Scientist: The target is a phage tail assembly protein from Pectobacterium.

Target sequence: MNTDVQTEIIVLSSKITDDKTKMSYEQVELREPLLVQVEQFYAVSKKDGGLAGMRTLVALVGNISEQVVKNMAYSDFKKCQGYLIAFLDDTPSTNGGS

Starting minibinder sequence: SGEKERERIRNIKFLKRLIKTLRAQKKELPKLNKKEKAAMLSEAQDTTLGVIVMKGQTDSPEVLSLIYEVQKVMRAMIDWLKANPN

Structure prediction before any mutation:
């Protein structure tokens, strides 16, 4: 079955608890963003800068609160960023280029 | 406006310099050790994010073309670093 969305699991270096829901996270599952999520990324980035935009995108795609993302070790957040930025690259050479 | 035009010119100069620097860095990737590759990957991702944000803020065809060139180089560097982490 090749219609499933590509996903990436980022294992967090520490358990993070959502203060409101009391759910705990030891990993985050990310996937290709929806168009509306990318639109949110650009809107937040325009207003508050690229780091804030990426934080929002991780929260939206990972179905976790902004508070949980803010509490990630920076290296874990960078892994999330590294996965998601590949989908934001819309250059024409993705099929044949390096 | 004059402010928009000056910003466009600054962005073009910046992006052209950035492309030159990145192409030079890309040639040197195989010489990096494991720690240097990890640092370079982190820096490449930050640079990519920065130009993606610039892409959402400009209507200039010339600035957009240079941004796409940066994205192309960055994608090649990031792909190589992920495939060659040791």
């Amino acid at each position: 079955m090749n219609t499933d969305v590509q996903t990436e699991i980022i294992v967090l270096s520490s358990k993070i608890t959502d203060d409101k829901t009391k759910m705990s996270y030891e990993q985050v599952e990310l996937r290709e963003p929806l168009l509306v999520q990318v639109e949110q990324f650009y809107a937040v980035s325009k207003k508050d800068g690229g780091l804030a935009g990426m934080r929002t995108l991780v929260a939206l795609v990972g179905n976790i609160s902004e508070q949980v993302v803010k509490n990630m070790a920076y290296s874990d957040f960078k892994k999330c960023q590294g996965y998601l930025i590949a989908f934001l690259d819309d250059t024409p050479s993705t099929n044949g280029g390096s | 406006s004059g402010e928009k035009e000056r910003e466009r010119i600054r962005n073009i100069k910046f992006l052209k310099r950035l492309i030159k620097t990145l192409r030079a860095q890309k040639k040197e990737l195989p010489k990096l050790n494991k720690k240097e590759k990890a640092a370079m990957l982190s820096e490449a991702q930050d640079t990519t994010l920065g130009v993606i944000v610039m892409k959402g803020q400009t209507d200039s065809p010339e600035v957009l073309s240079l941004i796409y060139e940066v994205q192309k180089v960055m994608r090649a560097m990031i792909d190589w670093l992920k495939a060659n982490p040791n």

Colleague: All structures and binding outcomes here are computed predictions, not measurements.

Scientist: The first design is T48D, in the binder's second helix, where Thr48 rests against the target's Ile85. What happens?

Colleague: It is predicted to bind more weakly than the start, which remains the running best. No reliable bound arrangement emerges, but a charged aspartate is probably a poor neighbor for a hydrophobic isoleucine.

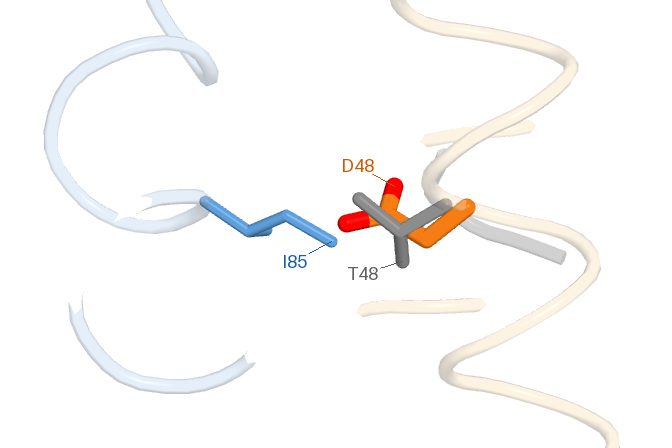
T48D beside target Ile85, with the old side chain gray, the new one orange and target residues blue. Throughout, dashed lines are the polar contacts of just the one model drawn; a bond that most other predictions lack is treated as absent in the text.

Scientist: What about K72T? Lys72, in the binder's third helix, has no lasting contact with the target.

Colleague: Predicted binding is essentially unchanged. Threonine doesn't engage the target either, so there seems to be little to gain or lose.

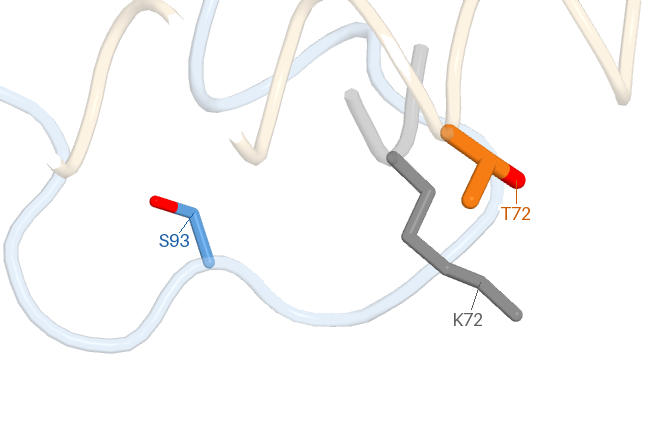
K72T, shown with target Ser93.

Scientist: In the same helix, Arg75 lies against the target's Asp89 and Thr94 and forms a salt bridge with Asp89. How does R75S fare?

Colleague: Predicted affinity falls. The binder can't be placed with confidence, though a short, neutral serine would presumably give up both the reach and the charge pairing of arginine.

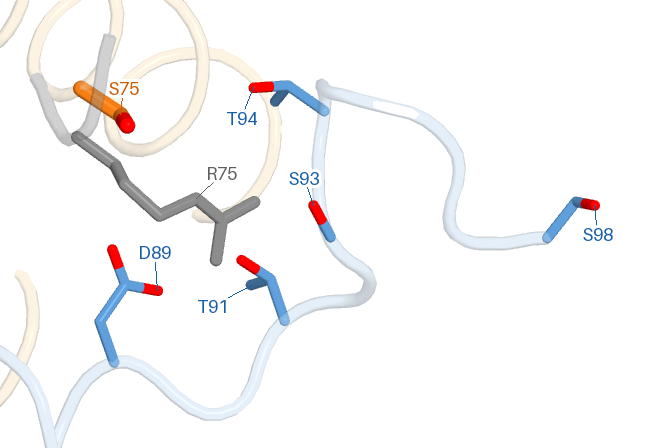
R75S, with target residues including Asp89, Thr91 and Thr94.

Scientist: And K72Y, putting an aromatic ring in place of the binder's unengaged lysine?

Colleague: It comes out about level in the prediction, so the start stays. Tyrosine finds no consistent contact, suggesting that bulk alone adds nothing here.

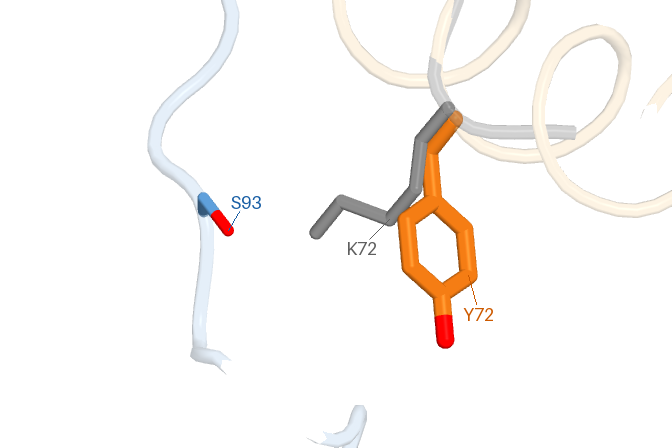
K72Y, shown with target Ser93.

Scientist: What does K72P do at that same position?

Colleague: This design is predicted to bind more tightly and becomes the running best. Pro72 nestles against the target's Thr91. Proline often disrupts helices, but here its compact ring, or its constraint on the backbone, may create a fit that lysine, threonine and tyrosine miss.

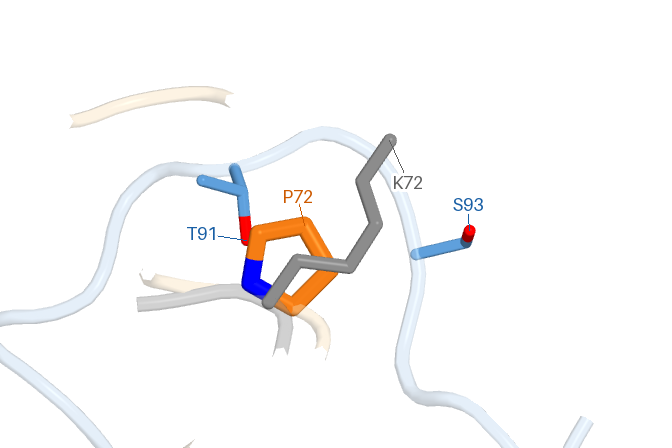
K72P, with target Thr91 and Ser93.

Scientist: With Pro72 in place, the binder's Arg75 keeps its salt bridge to target Asp89 and hydrogen-bonds to that residue's backbone and to Thr91. How does R75S do now?

Colleague: It comes out behind in the prediction, and arginine stays. Serine only grazes Asp89, and is probably too short to reproduce that polar network.

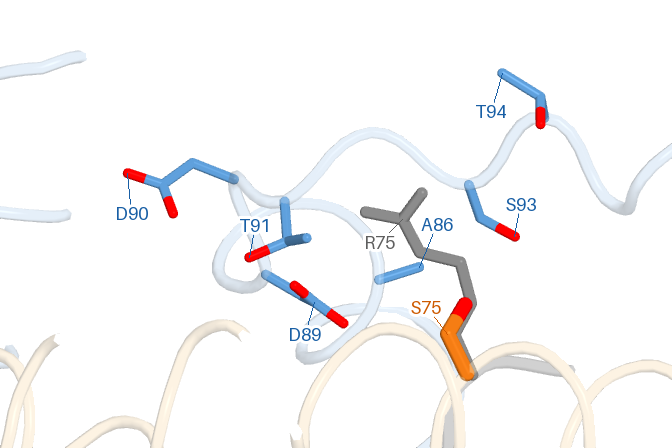
R75S in the Pro72 design, with target residues including Asp89, Asp90 and Thr91.

Scientist: Gln57, in the binder's second helix, brushes the target's Ser45 and Lys46. What comes of Q57S?

Colleague: Predicted affinity hardly moves, and the replacement isn't kept. Serine loses those light contacts, which suggests they contribute little in this design.

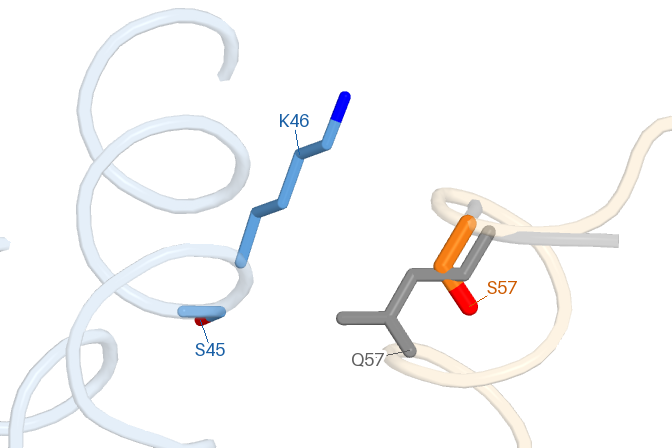
Q57S, with target Ser45 and Lys46.

Scientist: Ile52, also in the second helix, sits among the target's Phe41, Tyr42, Ile85 and Leu88. What about I52R?

Colleague: Predicted binding is greatly reduced. There is no trustworthy complex to inspect, but those target residues form a largely hydrophobic patch, where burying a long, charged side chain is likely to be costly.

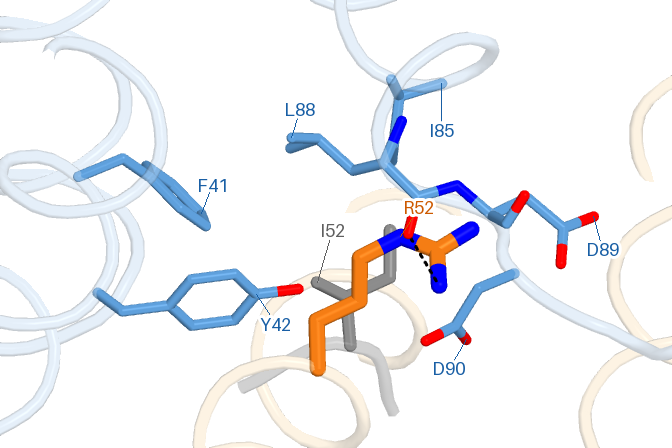
I52R, with target residues including Phe41, Tyr42, Ile85 and Leu88.

Scientist: On the same binder helix, Asp46 makes a salt bridge with the target's Lys78 and a hydrogen bond with its Gln81. How does D46E compare?

Colleague: It is predicted to bind more weakly. Glu46 hydrogen-bonds to target Tyr74 instead. The binder's Ser42 also loses a backbone hydrogen bond with Lys78, and its Ile52 loses contact with target Ile85. The charge is the same, so the extra methylene probably carries the carboxylate past its former partners.

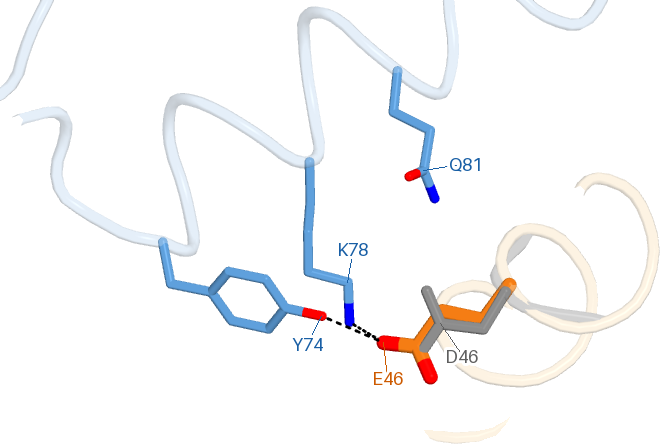
D46E, with target Tyr74, Lys78 and Gln81.

Scientist: Gln71, in the binder's third helix, leans on the target's Asp89 and Thr91. What does Q71D give?

Colleague: Predicted affinity falls steeply. The binder's placement is uncertain, but repulsion is plausible, since this target loop already carries the negative charges of Asp89 and Asp90.

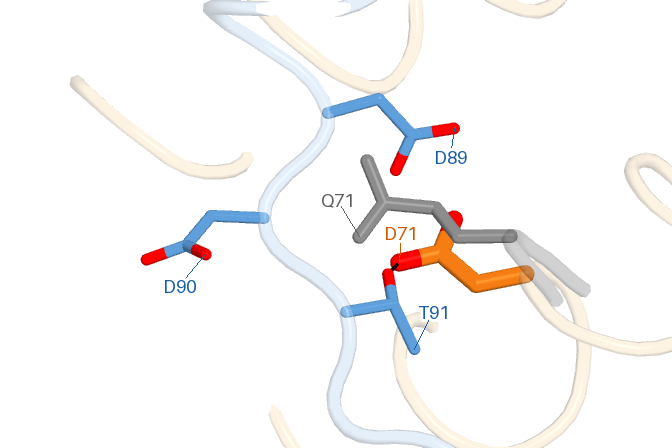
Q71D, with target Asp89, Asp90 and Thr91.

Scientist: R75F replaces the binder arginine that bonds with target Asp89 and Thr91. What is the result?

Colleague: Predicted binding is improved, and Phe75 joins Pro72 in the running best. The ring lies against the target's Ile85, Ala86 and Asp89, so nonpolar burial may more than repay the lost salt bridge. Other contacts shift too. The binder's Leu49 reaches Ile85, and its Lys55 and Tyr68 gain contacts with target Asp90, while its Gln45 loosens from Ile85 and its Gln71 from the loop.

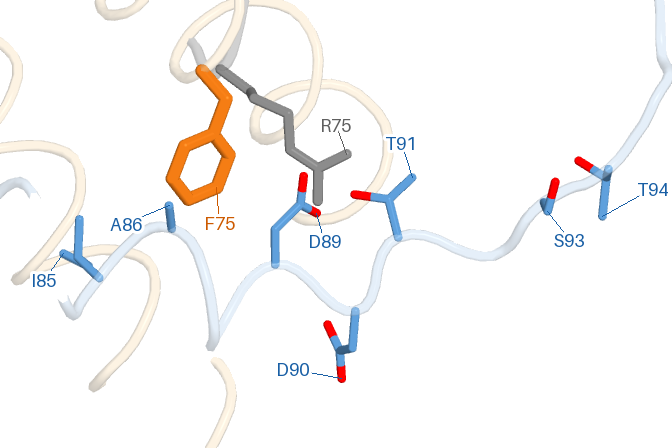
R75F, with target residues including Ile85, Ala86, Asp89 and Thr91.

Scientist: Then F75I, which exchanges that ring on target Ile85, Ala86 and Asp89 for a branched side chain?

Colleague: That design comes out far behind in the prediction, with no dependable bound structure. Hydrophobicity alone seems insufficient. Isoleucine probably lacks the reach and broad, flat face of phenylalanine.

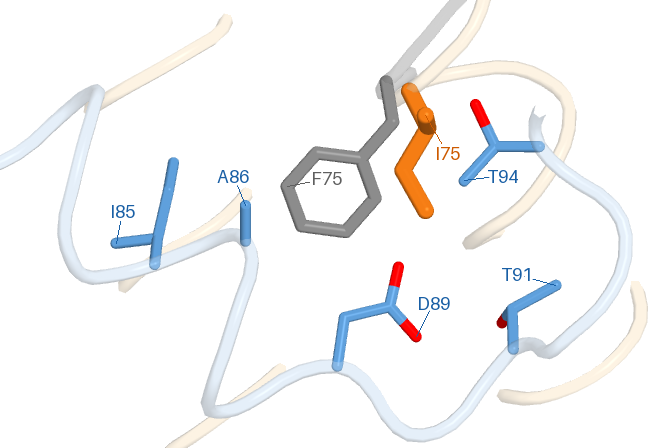
F75I, with target residues including Ile85, Ala86 and Asp89.

Scientist: The binder's Ile52 still contacts target Phe41, Tyr42, Ile85 and Leu88. How does I52E fare?

Colleague: It is predicted to bind much more weakly, and again no convincing complex forms. Since arginine also does badly, the likely trouble is placing a charge of either sign against this nonpolar patch.

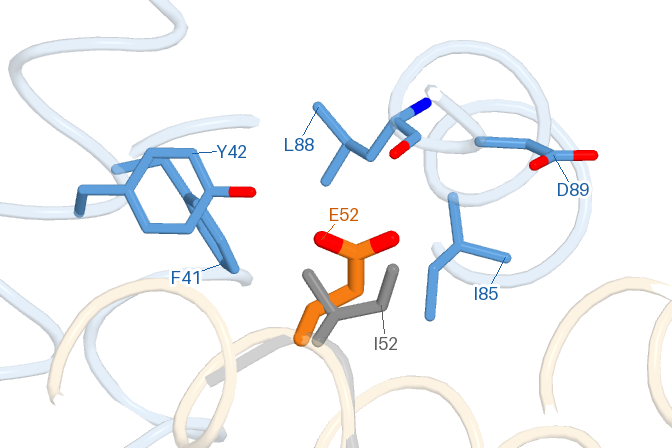
I52E laid onto the earlier design's pose, with target residues including Phe41, Tyr42, Ile85 and Leu88.

Scientist: And I52L, facing those same target residues?

Colleague: Predicted affinity rises, so Leu52 is carried forward. It contacts Ile85 and Leu88 but no longer the aromatic residues. Elsewhere, binder Asp46 and Gln71 gain hydrogen bonds to target Gln81 and Asp90 respectively, and binder Gln57 settles against target Lys46. The binder's Ser42 and Gln45 lose backbone hydrogen bonds, and its Leu49 leaves target Met54. Leucine's different branching may let the helices seat better, though these mixed changes don't establish a cause.

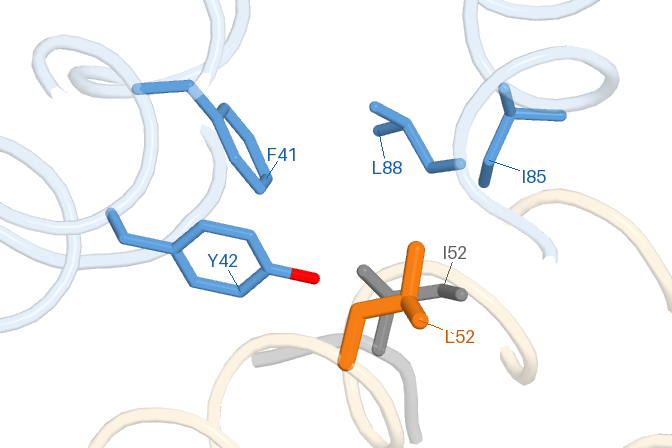
I52L, with target Phe41, Tyr42, Ile85 and Leu88.

Scientist: The binder's Gln71 now hydrogen-bonds to target Asp90 and Thr91. What happens with Q71R?

Colleague: Predicted binding is sharply reduced, and the binder has no well-defined position. A positive charge might seem suited to an acidic loop, but arginine may be too long to preserve glutamine's hydrogen-bond geometry.

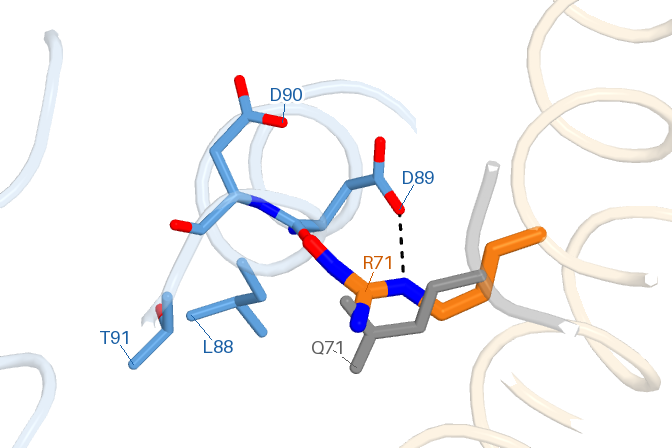
Q71R, with target Leu88, Asp89, Asp90 and Thr91.

Scientist: Gln45, in the binder's second helix, makes only glancing contact with target Gln81, Gly82 and Ile85. What about Q45E?

Colleague: Predicted binding is about the same, so glutamine stays. Glutamate skims those residues and also target Lys78. Its similar size probably lets it fill the same space, with no evident benefit from the charge.

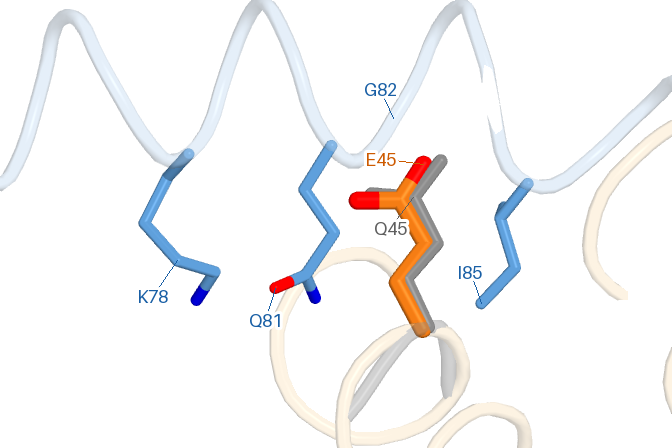
Q45E, with target Lys78, Gln81, Gly82 and Ile85.

Scientist: Q71N shortens the binder side chain that hydrogen-bonds to target Asp90 and Thr91, while keeping its amide. How does it compare?

Colleague: It comes out far behind the running best in the prediction. Asn71 only brushes target Asp89 and Thr91, apparently too short to make the hydrogen bonds. New contacts from binder Gln45 to target Ile85 and from binder Lys55 to target Tyr42 don't compensate.

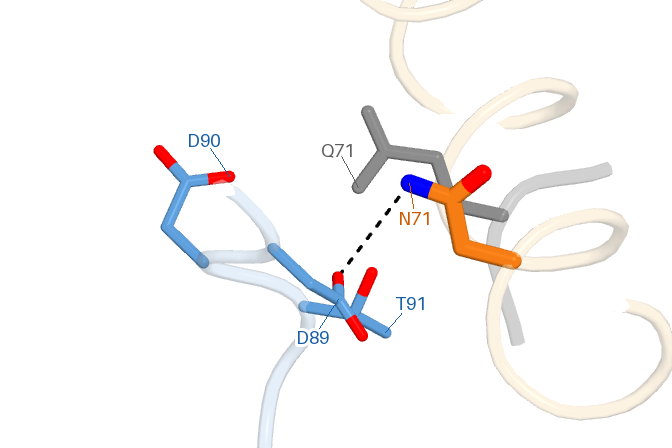
Q71N, with target Asp89, Asp90 and Thr91.

Scientist: And Q45G, at the binder glutamine that lightly meets target Gln81, Gly82 and Ile85?

Colleague: Predicted affinity falls a long way. Gly45 makes a backbone hydrogen bond with Gln81, and binder Leu49 regains target Met54, so the contacts don't explain the loss. Glycine's flexibility may destabilize the helix, which glutamine and glutamate both support.

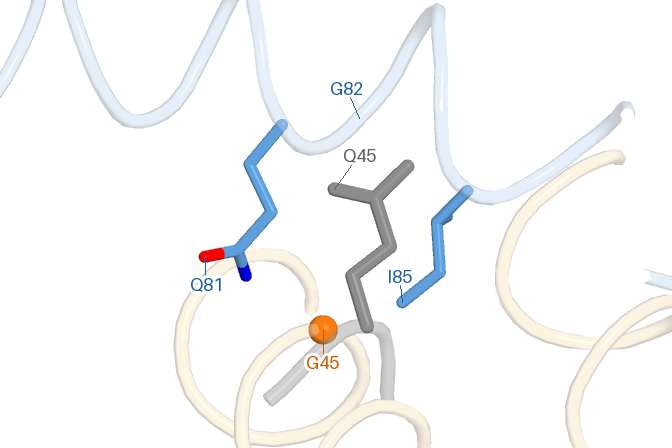
Q45G, with target Gln81, Gly82 and Ile85.

Scientist: Which design is best overall?

Colleague: The one carrying I52L, K72P and R75F. It is predicted to bind far more tightly than the start, and its interface is modeled with confidence.

Its sequence: SGEKERERIRNIKFLKRLIKTLRAQKKELPKLNKKEKAAMLSEAQDTTLGVLVMKGQTDSPEVLSLIYEVQPVMFAMIDWLKANPN

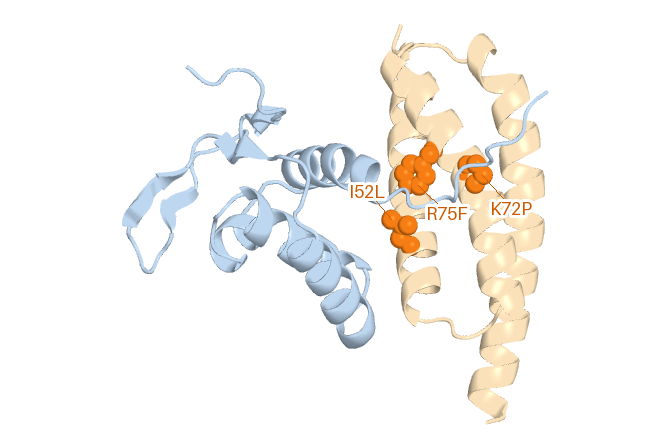
The whole final complex, with the target pale blue, the binder pale orange and side chains that differ from the start as orange spheres.

Scientist: So what does this target want from a binder?

Colleague: The predictions favor a nonpolar center bordered by polar side chains of well-matched length. On the binder's second helix, Thr48 and Leu52 cover target Ile85, with Leu52 also meeting Leu88, while binder Leu49 lies against target Phe41 and Gly50. Leucine is preferred to isoleucine at 52. At the edges, binder Asp46 pairs with target Lys78 and Gln81, and binder Lys55 with target Asp90.

The third helix holds the target loop from Asp89 to Pro92, partly through binder Tyr68. Here the predictions favor glutamine at 71 for hydrogen bonding, proline at 72 against target Thr91, and phenylalanine at 75, which in the best design rests on target Asp89.

On the binder, they disfavor aspartate at 48, either charge at 52, glutamate at 46, serine or isoleucine at 75, and aspartate, asparagine or arginine at 71. Lightly engaged positions allow some freedom, such as serine at 57 or glutamate at 45, but the predictions argue strongly against glycine at 45.